# Fitting a nanobody to the loops of CG30010

The site on UPF0598 protein CG30010 from Drosophila melanogaster posed a mixed chemical problem. Much of it was loop, with exposed backbone and charged side chains lying beside nonpolar groups. A binder had to cover the greasy patches while compensating polar groups for the water they lost.

Target sequence: MLFLDDAKMKNFTSCFKEKDFLKFFFNRLRLNKTSRYESEFPYISLCGRERNFIRCDDTPVVFTEQLRKDDTEVLSYAHAGQVLTLPYEPHKLYMDPRNGRVYHPAAPQVGGIGLVRSKLAIELSQHFEFLAGEASPTHFQWNGERLELQNEWVNNTQRFPMNEDCK

Starting nanobody (VHH): QGQLVESGGGLVQPGGSLRLSCADAGDISSYAQMAWYRQAPGKERELVARIFDYLLTNYADFVKGRFTISRDNAKSTLYLQMNSLKPEDTAMYYCARWTRTPTIEVYWGQGTRVTVSA

Predicted complex (target, then binder):
């Protein structure tokens, strides 16, 4: 699975085994601003003259594992190992209080937000600190540090979930 | 919105087990988050376990695998299975839920007492 845990994207990942092609695809992935099919396909990936109209259950960037790269921590997405990574920013982890899904910043051109896949989210969520009566976590325990979560970045992001439950 | 009703508390010997239940007269499927908290006399209310639907759970460090939170949306009930109980687990146990509305609000039950003593 290269995009999400959703069933509609499963067979897509089986066609993209080459990591160089994955890098090519994600580098050209953008919000669909072409005035064509925007309601049905919120994203587009450009391949020469061709336009690949893309939809997904939540976000097209799905973080699948946490890795080390050059003595820093990164999040890998699309099951692409070291080929597709972004800097890990644990203070910017966002848990949606409506459904418990966990998000992390992603490239602005694809909406600025990526879903943390369920398996990784379960592992990370053990480090969230919740105050009594609060629906959202306030801190994250990371490498012996108690980080204050910064959620304001979420207000400047775009997501187009197909299902309101976002499962 | 329904009223939360906790049950299953009582007196139990160290090492024993209890299963707490929290029934909602309404439909708990309308709440994304539910949790168990506890409060010993003279102490602040503290998280025991939190659950979102069926996927994500969060347990306090003192639980150490002894307790399991679960929810059954068909029965509108939240559970806390407590095993290997210790005297320090003696407290009032409260159920909590959070709304899905634009203003996310918490609602507390009245509590059920758990006493662990020889």

Residues are numbered sequentially along each chain, not by an antibody convention. All structures and binding effects were computed, and experiments might show otherwise.

## 1. D53P

D53P left predicted affinity about unchanged. The binder's Asp53, in CDR2, had no lasting contact, whereas proline rested against target Asn99. The pose shifted, bringing binder Phe52 onto target Phe130 but drawing binder Leu56 off target Ile122. The starting sequence remained the working design.

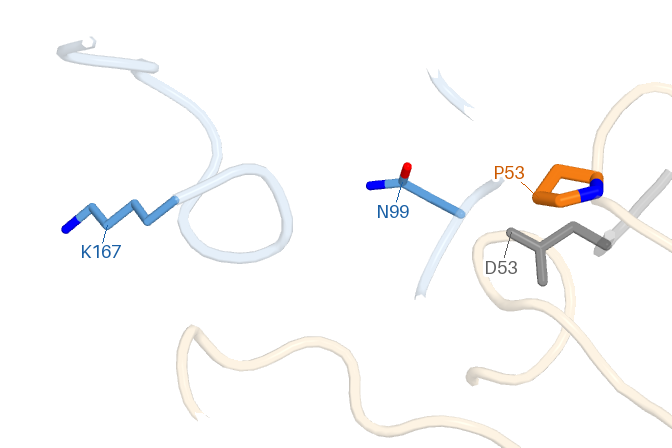
D53P near target Asn99 and Lys167, with the old side chain gray, the new one orange and target residues blue. Throughout, dashed lines are the polar contacts of just the one model drawn; the text follows the consensus of the predictions, so the two can differ.

## 2. L56P+T99E+P102R

With L56P+T99E+P102R in place, modelled binding stayed level. Pro56 kept leucine's contact with target Ile122 but not Gly100, and the new CDR3 charges only grazed target Arg98. Binder Asn58 and Trp98 lost hydrogen bonds while Tyr37 gained one. The edits were dropped.

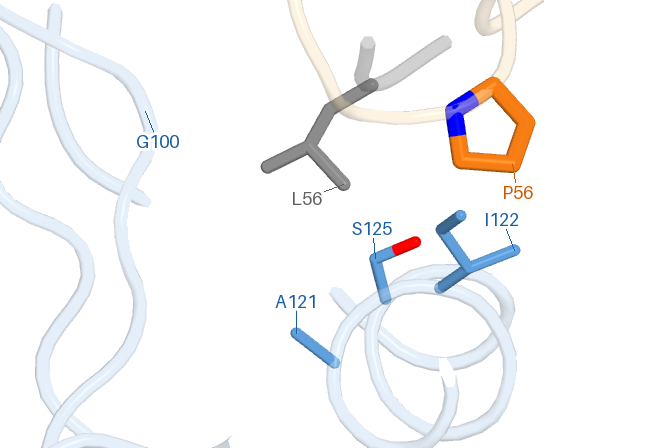
L56P beside target Gly100, Ala121, Ile122 and Ser125.

## 3. D53W

The predicted affinity of D53W came out behind the working design. Aspartate had held no steady contact to lose, and the mutant could not be placed reliably, so contacts did not explain the decline.

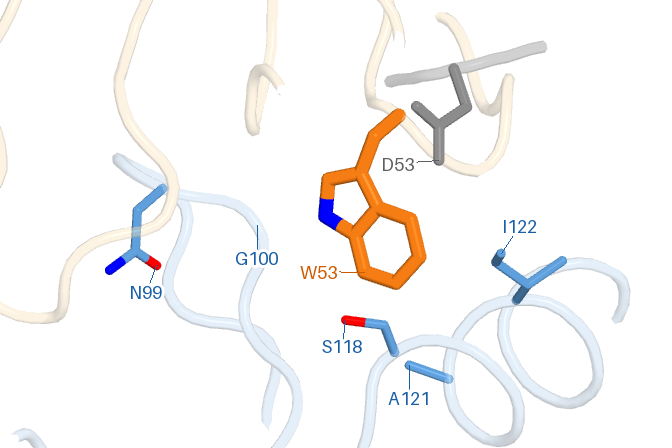
D53W near target Asn99, Gly100 and Ile122, with the old binder laid onto the new pose.

## 4. R50W+N58Y+W98T

In the modelled complex, R50W+N58Y+W98T bound less favorably. Binder Arg50, Asn58 and Trp98 had hydrogen-bonded to the backbone of target Glu134, Ser125 and Gly133, respectively. Disturbing these bonds may have been costly, but the new pose was uncertain and no edit was isolated.

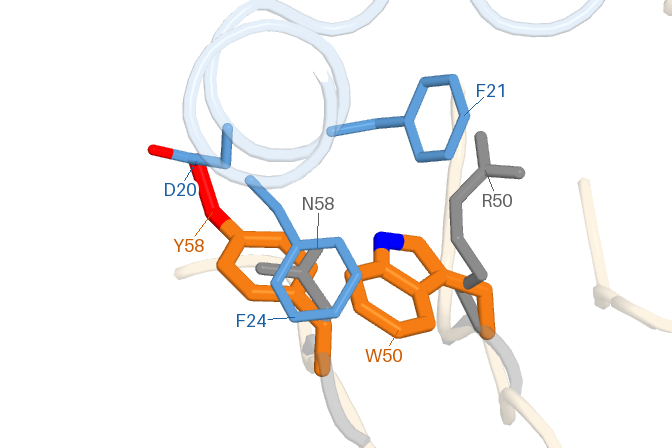
N58Y and R50W near target Asp20, Phe21 and Phe24, with the old binder superimposed on the new pose.

## 5. D53E+L56P+N58I

For D53E+L56P+N58I, the prediction was no real change in affinity. Ile58 traded asparagine's hydrogen bond to target Ser125 for packing there and stayed against Phe130. In a shifted pose, Pro56 lost target Gly100 and Glu53 found no steady partner. The working design stood.

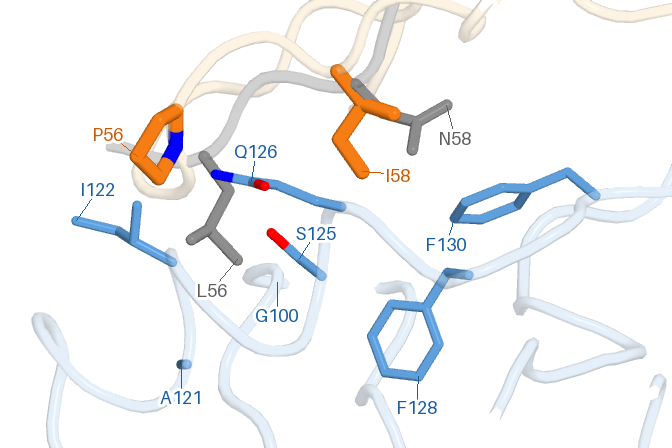
N58I and L56P among target Gly100, Ile122, Ser125 and Phe130.

## 6. R50M+Y54D+R100W

R50M+Y54D+R100W was predicted to be detrimental to binding. Binder Tyr54 had no stable contact, but the arginines had hydrogen-bonded to the backbone of target Glu134 and Arg98. Guanidinium groups suit exposed carbonyls, so their removal was a plausible cause, though no dependable pose emerged to support it.

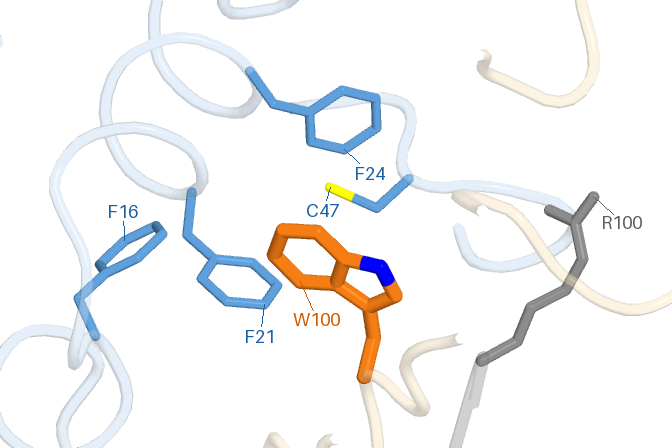
R100W near target Phe16, Phe21, Phe24 and Cys47, with the old binder laid onto the new pose.

## 7. F52N+L56H+R100D

F52N+L56H+R100D lowered predicted affinity. Binder Phe52 had covered target Met95, Asn99 and Gly100, and Leu56 had lain against target Gly100 and Ile122. Both became polar, while Asp100 lacked arginine's donors for the target's Arg98 backbone. With the pose unresolved, any of these could have mattered.

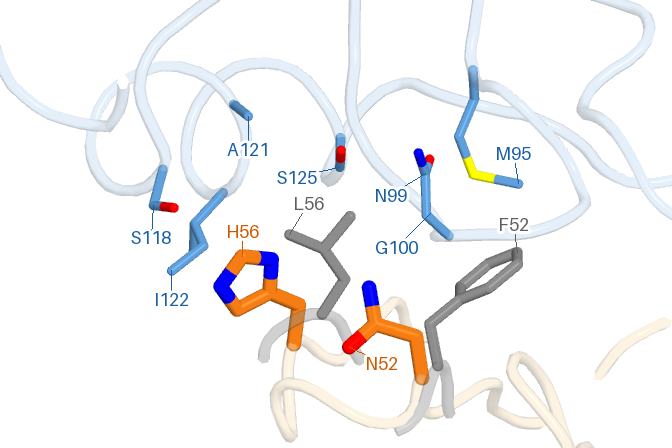
L56H and F52N near target Met95, Asn99, Gly100 and Ile122.

## 8. W98Y

With W98Y in place, computed binding held level. The CDR3 tryptophan had spanned target Gly133 to Ala135, whereas the smaller tyrosine reached only Ala135 and lost the hydrogen bond to Gly133. New contacts, including binder Leu47 against target Phe130, may have compensated. Tryptophan was retained.

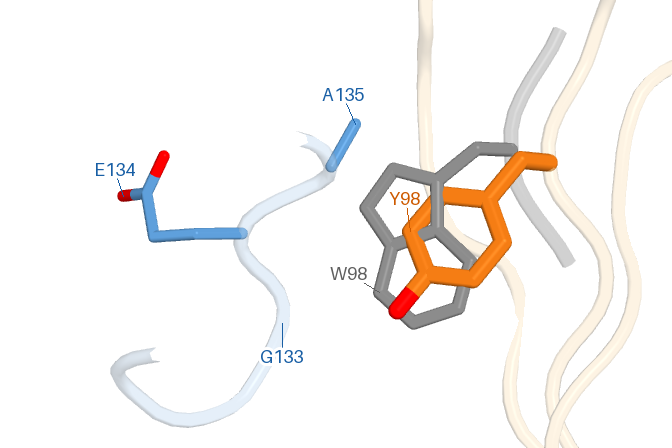
W98Y beside target Gly133, Glu134 and Ala135.

## 9. A32P+D53E+L56P

Set against the working design, A32P+D53E+L56P fell behind in predicted affinity. Ala32, in CDR1, had brushed target Arg98 and Asn99, and the mutant had no trustworthy pose. The other edits had been tolerated in mutant 5, casting suspicion on the rigid Pro32, although N58I could have masked their cost there.

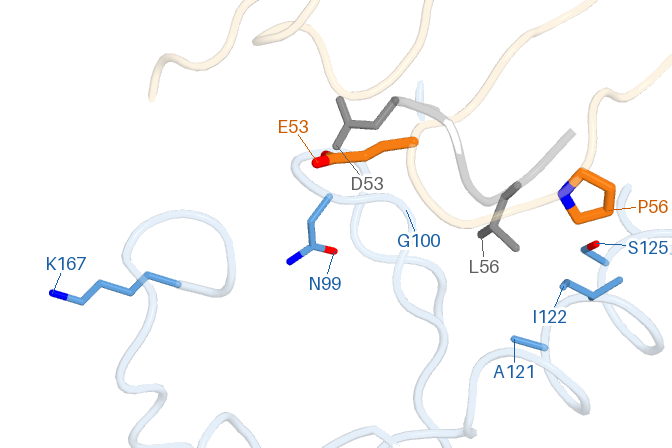
L56P and D53E near target Asn99, Gly100, Ile122 and Lys167.

## 10. S30T+F52V+D53E

In the modelled complex, S30T+F52V+D53E bound more favorably and became the working design. Val52 kept phenylalanine's contact with target Gly100 but gave up Met95 and Asn99. Glu53 only skimmed target Asn99, and binder position 30 remained without a steady partner. These contacts did not explain the gain, and no single edit could be credited.

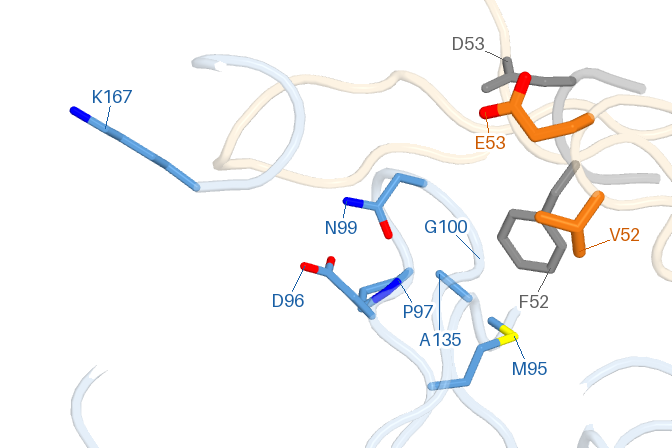
F52V and D53E near target Met95, Asn99 and Gly100.

## 11. P102Y

For P102Y, the prediction was a large loss of affinity. Binder Pro102 had made no persistent contact, and the mutant's placement was uncertain. Proline may have shaped CDR3, but arginine had been tolerated here within mutant 2, so the trouble may have been specific to tyrosine or to this background.

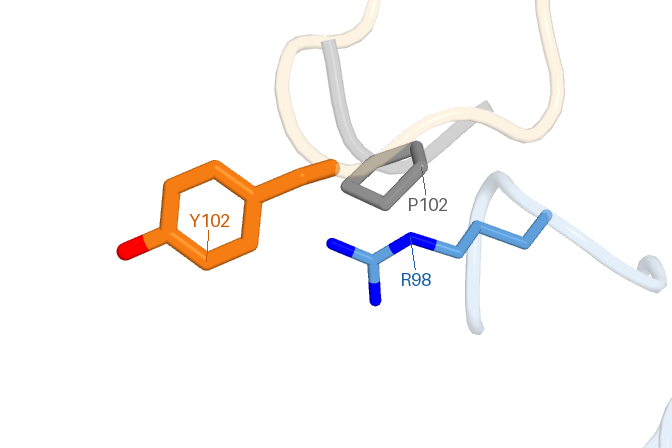
P102Y beside target Arg98.

## 12. N58I

Applied alone, N58I was predicted to be strongly beneficial and was carried forward. Binder Asn58 had hydrogen-bonded to the backbone of target Ser125, Gln126 and Phe128 while touching Phe130. Isoleucine gave up those bonds and lay against Ser125 and Phe130. Binder Ala32, Val52 and Glu53 also settled against target Arg98, Met95 and Asn99, respectively.

An aliphatic group is cheaper to strip of water than an amide, which may suit the surface beside target Phe130. The benefit seemed to depend on context, since mutant 5, with Phe52 and Pro56, had shown none.

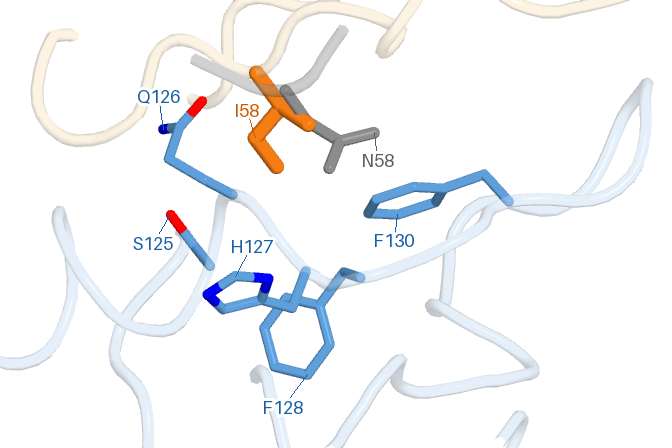
N58I among target Ser125, Gln126, Phe128 and Phe130.

## 13. L56Q

L56Q raised predicted affinity and joined the working design. Leucine had contacted target Met95, Gly100, Ile122 and Ser125, while glutamine kept only Ile122. Binder Val52 and Ala32 also lost packing, but Tyr54 gained packing and a backbone-to-backbone hydrogen bond with target Asn99, and framework Arg45 reached target Ala132. Glutamine tolerates solvent exposure and perhaps let CDR2 settle differently.

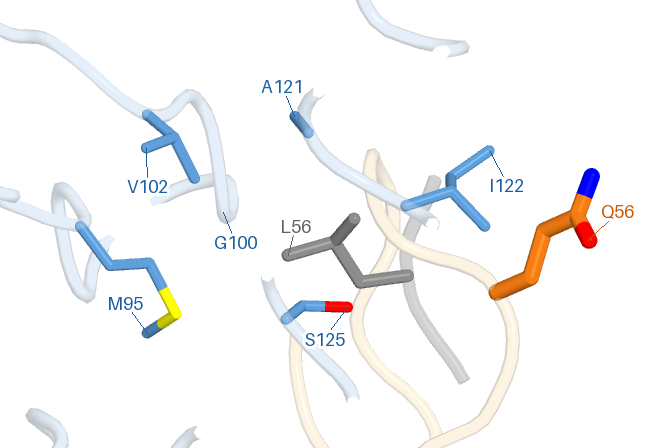
L56Q near target Met95, Gly100, Ile122 and Ser125.

## 14. Y59H

With Y59H in place, predicted binding stayed level. Either ring only grazed target Gln126, suggesting a peripheral position. Framework Tyr37 gained contacts with target Phe130 and Leu131 while CDR2 lost some packing. The edit was not kept.

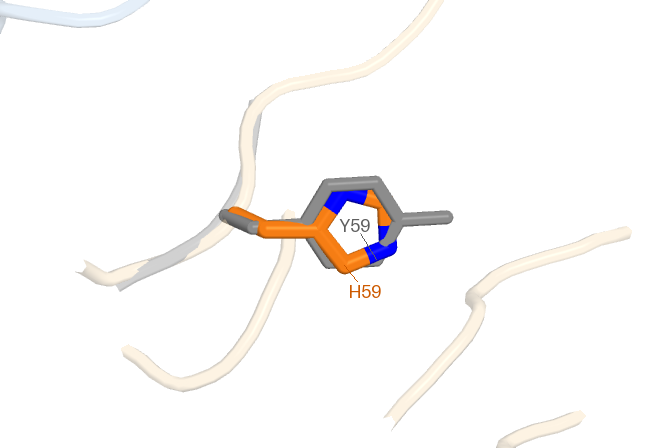
Y59H, with no target residue close enough to be drawn.

## 15. E53D

The computed affinity of the reversion E53D came out even with the working design. Both acids made only glancing contact with target Asn99, so side-chain length appeared to matter little in this background. Glu53 stayed.

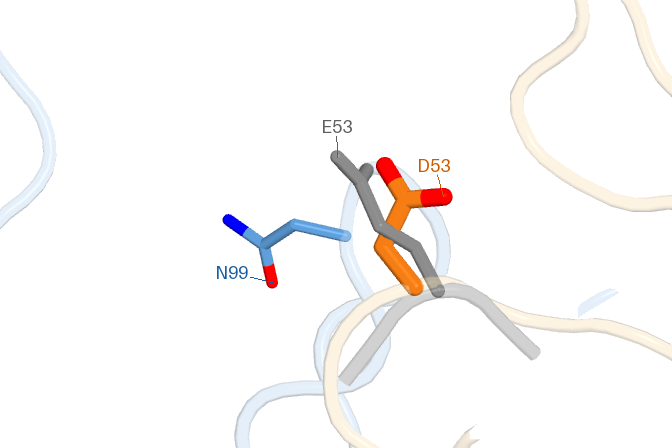
E53D beside target Asn99.

## 16. L55Y+Q56I+I104D

In the modelled complex, L55Y+Q56I+I104D bound less favorably. Binder Leu55 had nestled among target Met95, Gly100, Val102, Ala121, Ile122 and Ser125, but the larger tyrosine reached only Ile122. Position 56 moved from target Ile122 to Gly100, and binder Tyr54 lost its hold on target Asn99.

In CDR3, Asp104 left target Pro97 and Arg98 for Ala135, close to the like charge of Glu134. Lost packing and repulsion were both plausible causes, but could not be separated.

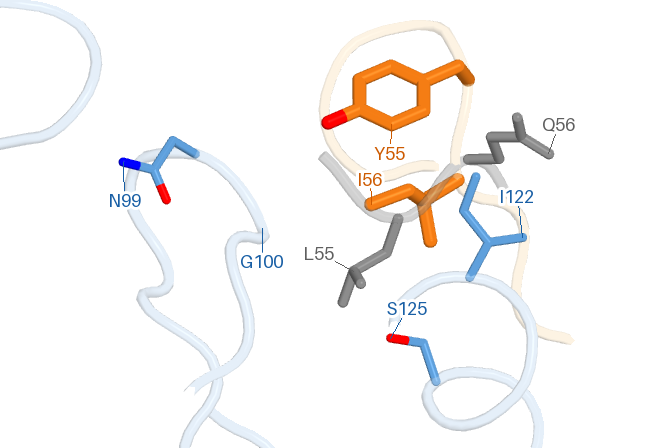
L55Y and Q56I near target Asn99, Gly100, Ile122 and Ser125, with the old binder superimposed on the new pose.

## 17. I104A

For I104A, the prediction was essentially unchanged affinity. Alanine kept contact with target Pro97 and lost Arg98, which binder Arg100 and Pro102 covered instead. Bulk seemed dispensable here, but Ile104 was retained.

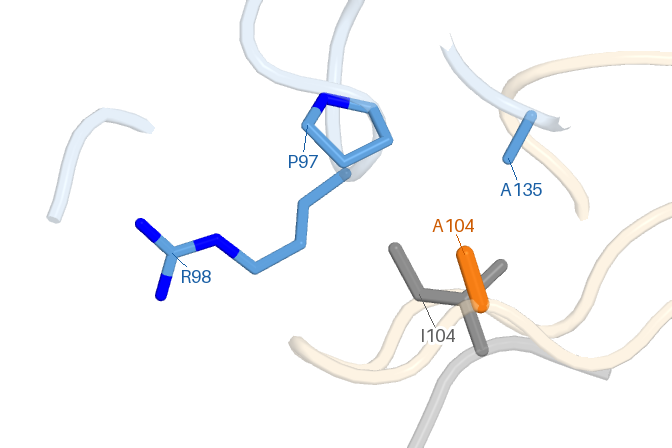
I104A near target Pro97, Arg98 and Ala135.

## What this target wants

The best design carried S30T+F52V+D53E+L56Q+N58I and was predicted to bind far better than the start, with a confidently modelled interface.

Final sequence: QGQLVESGGGLVQPGGSLRLSCADAGDISTYAQMAWYRQAPGKERELVARIVEYLQTIYADFVKGRFTISRDNAKSTLYLQMNSLKPEDTAMYYCARWTRTPTIEVYWGQGTRVTVSA

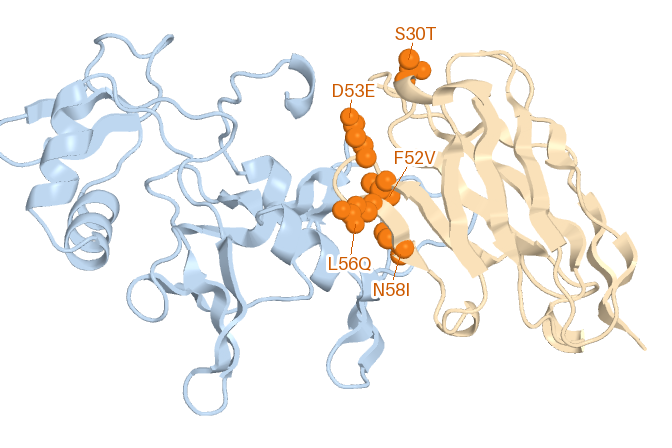
The final complex, with the target pale blue, the binder pale orange and side chains that differ from the start as orange spheres.

The predictions favored aliphatic side chains on the target's nonpolar patches: Leu55 between the Met95 strand and the Ile122 helix, and Ile58 against Ser125 and Phe130. At binder position 56, polar glutamine was preferred to leucine despite touching less of the target.

Around this core, binder Gln33, Tyr37, Arg50, Trp98 and Arg100 hydrogen-bonded to the target's loop backbone, while the main chain of Tyr54 and Thr57 engaged target Asn99 and Gln126. The models supported keeping these partners, though most were never tested singly. Binder position 98 accepted tyrosine, 59 histidine, 104 alanine and 53 either acid.

The predictions disfavored tryptophan at binder position 53 and especially tyrosine at 102. On the weaker evidence of combined edits, they also argued against replacing the binder's Arg50 or Arg100, enlarging Leu55, introducing proline at 32, or placing an acid at 104 near target Glu134.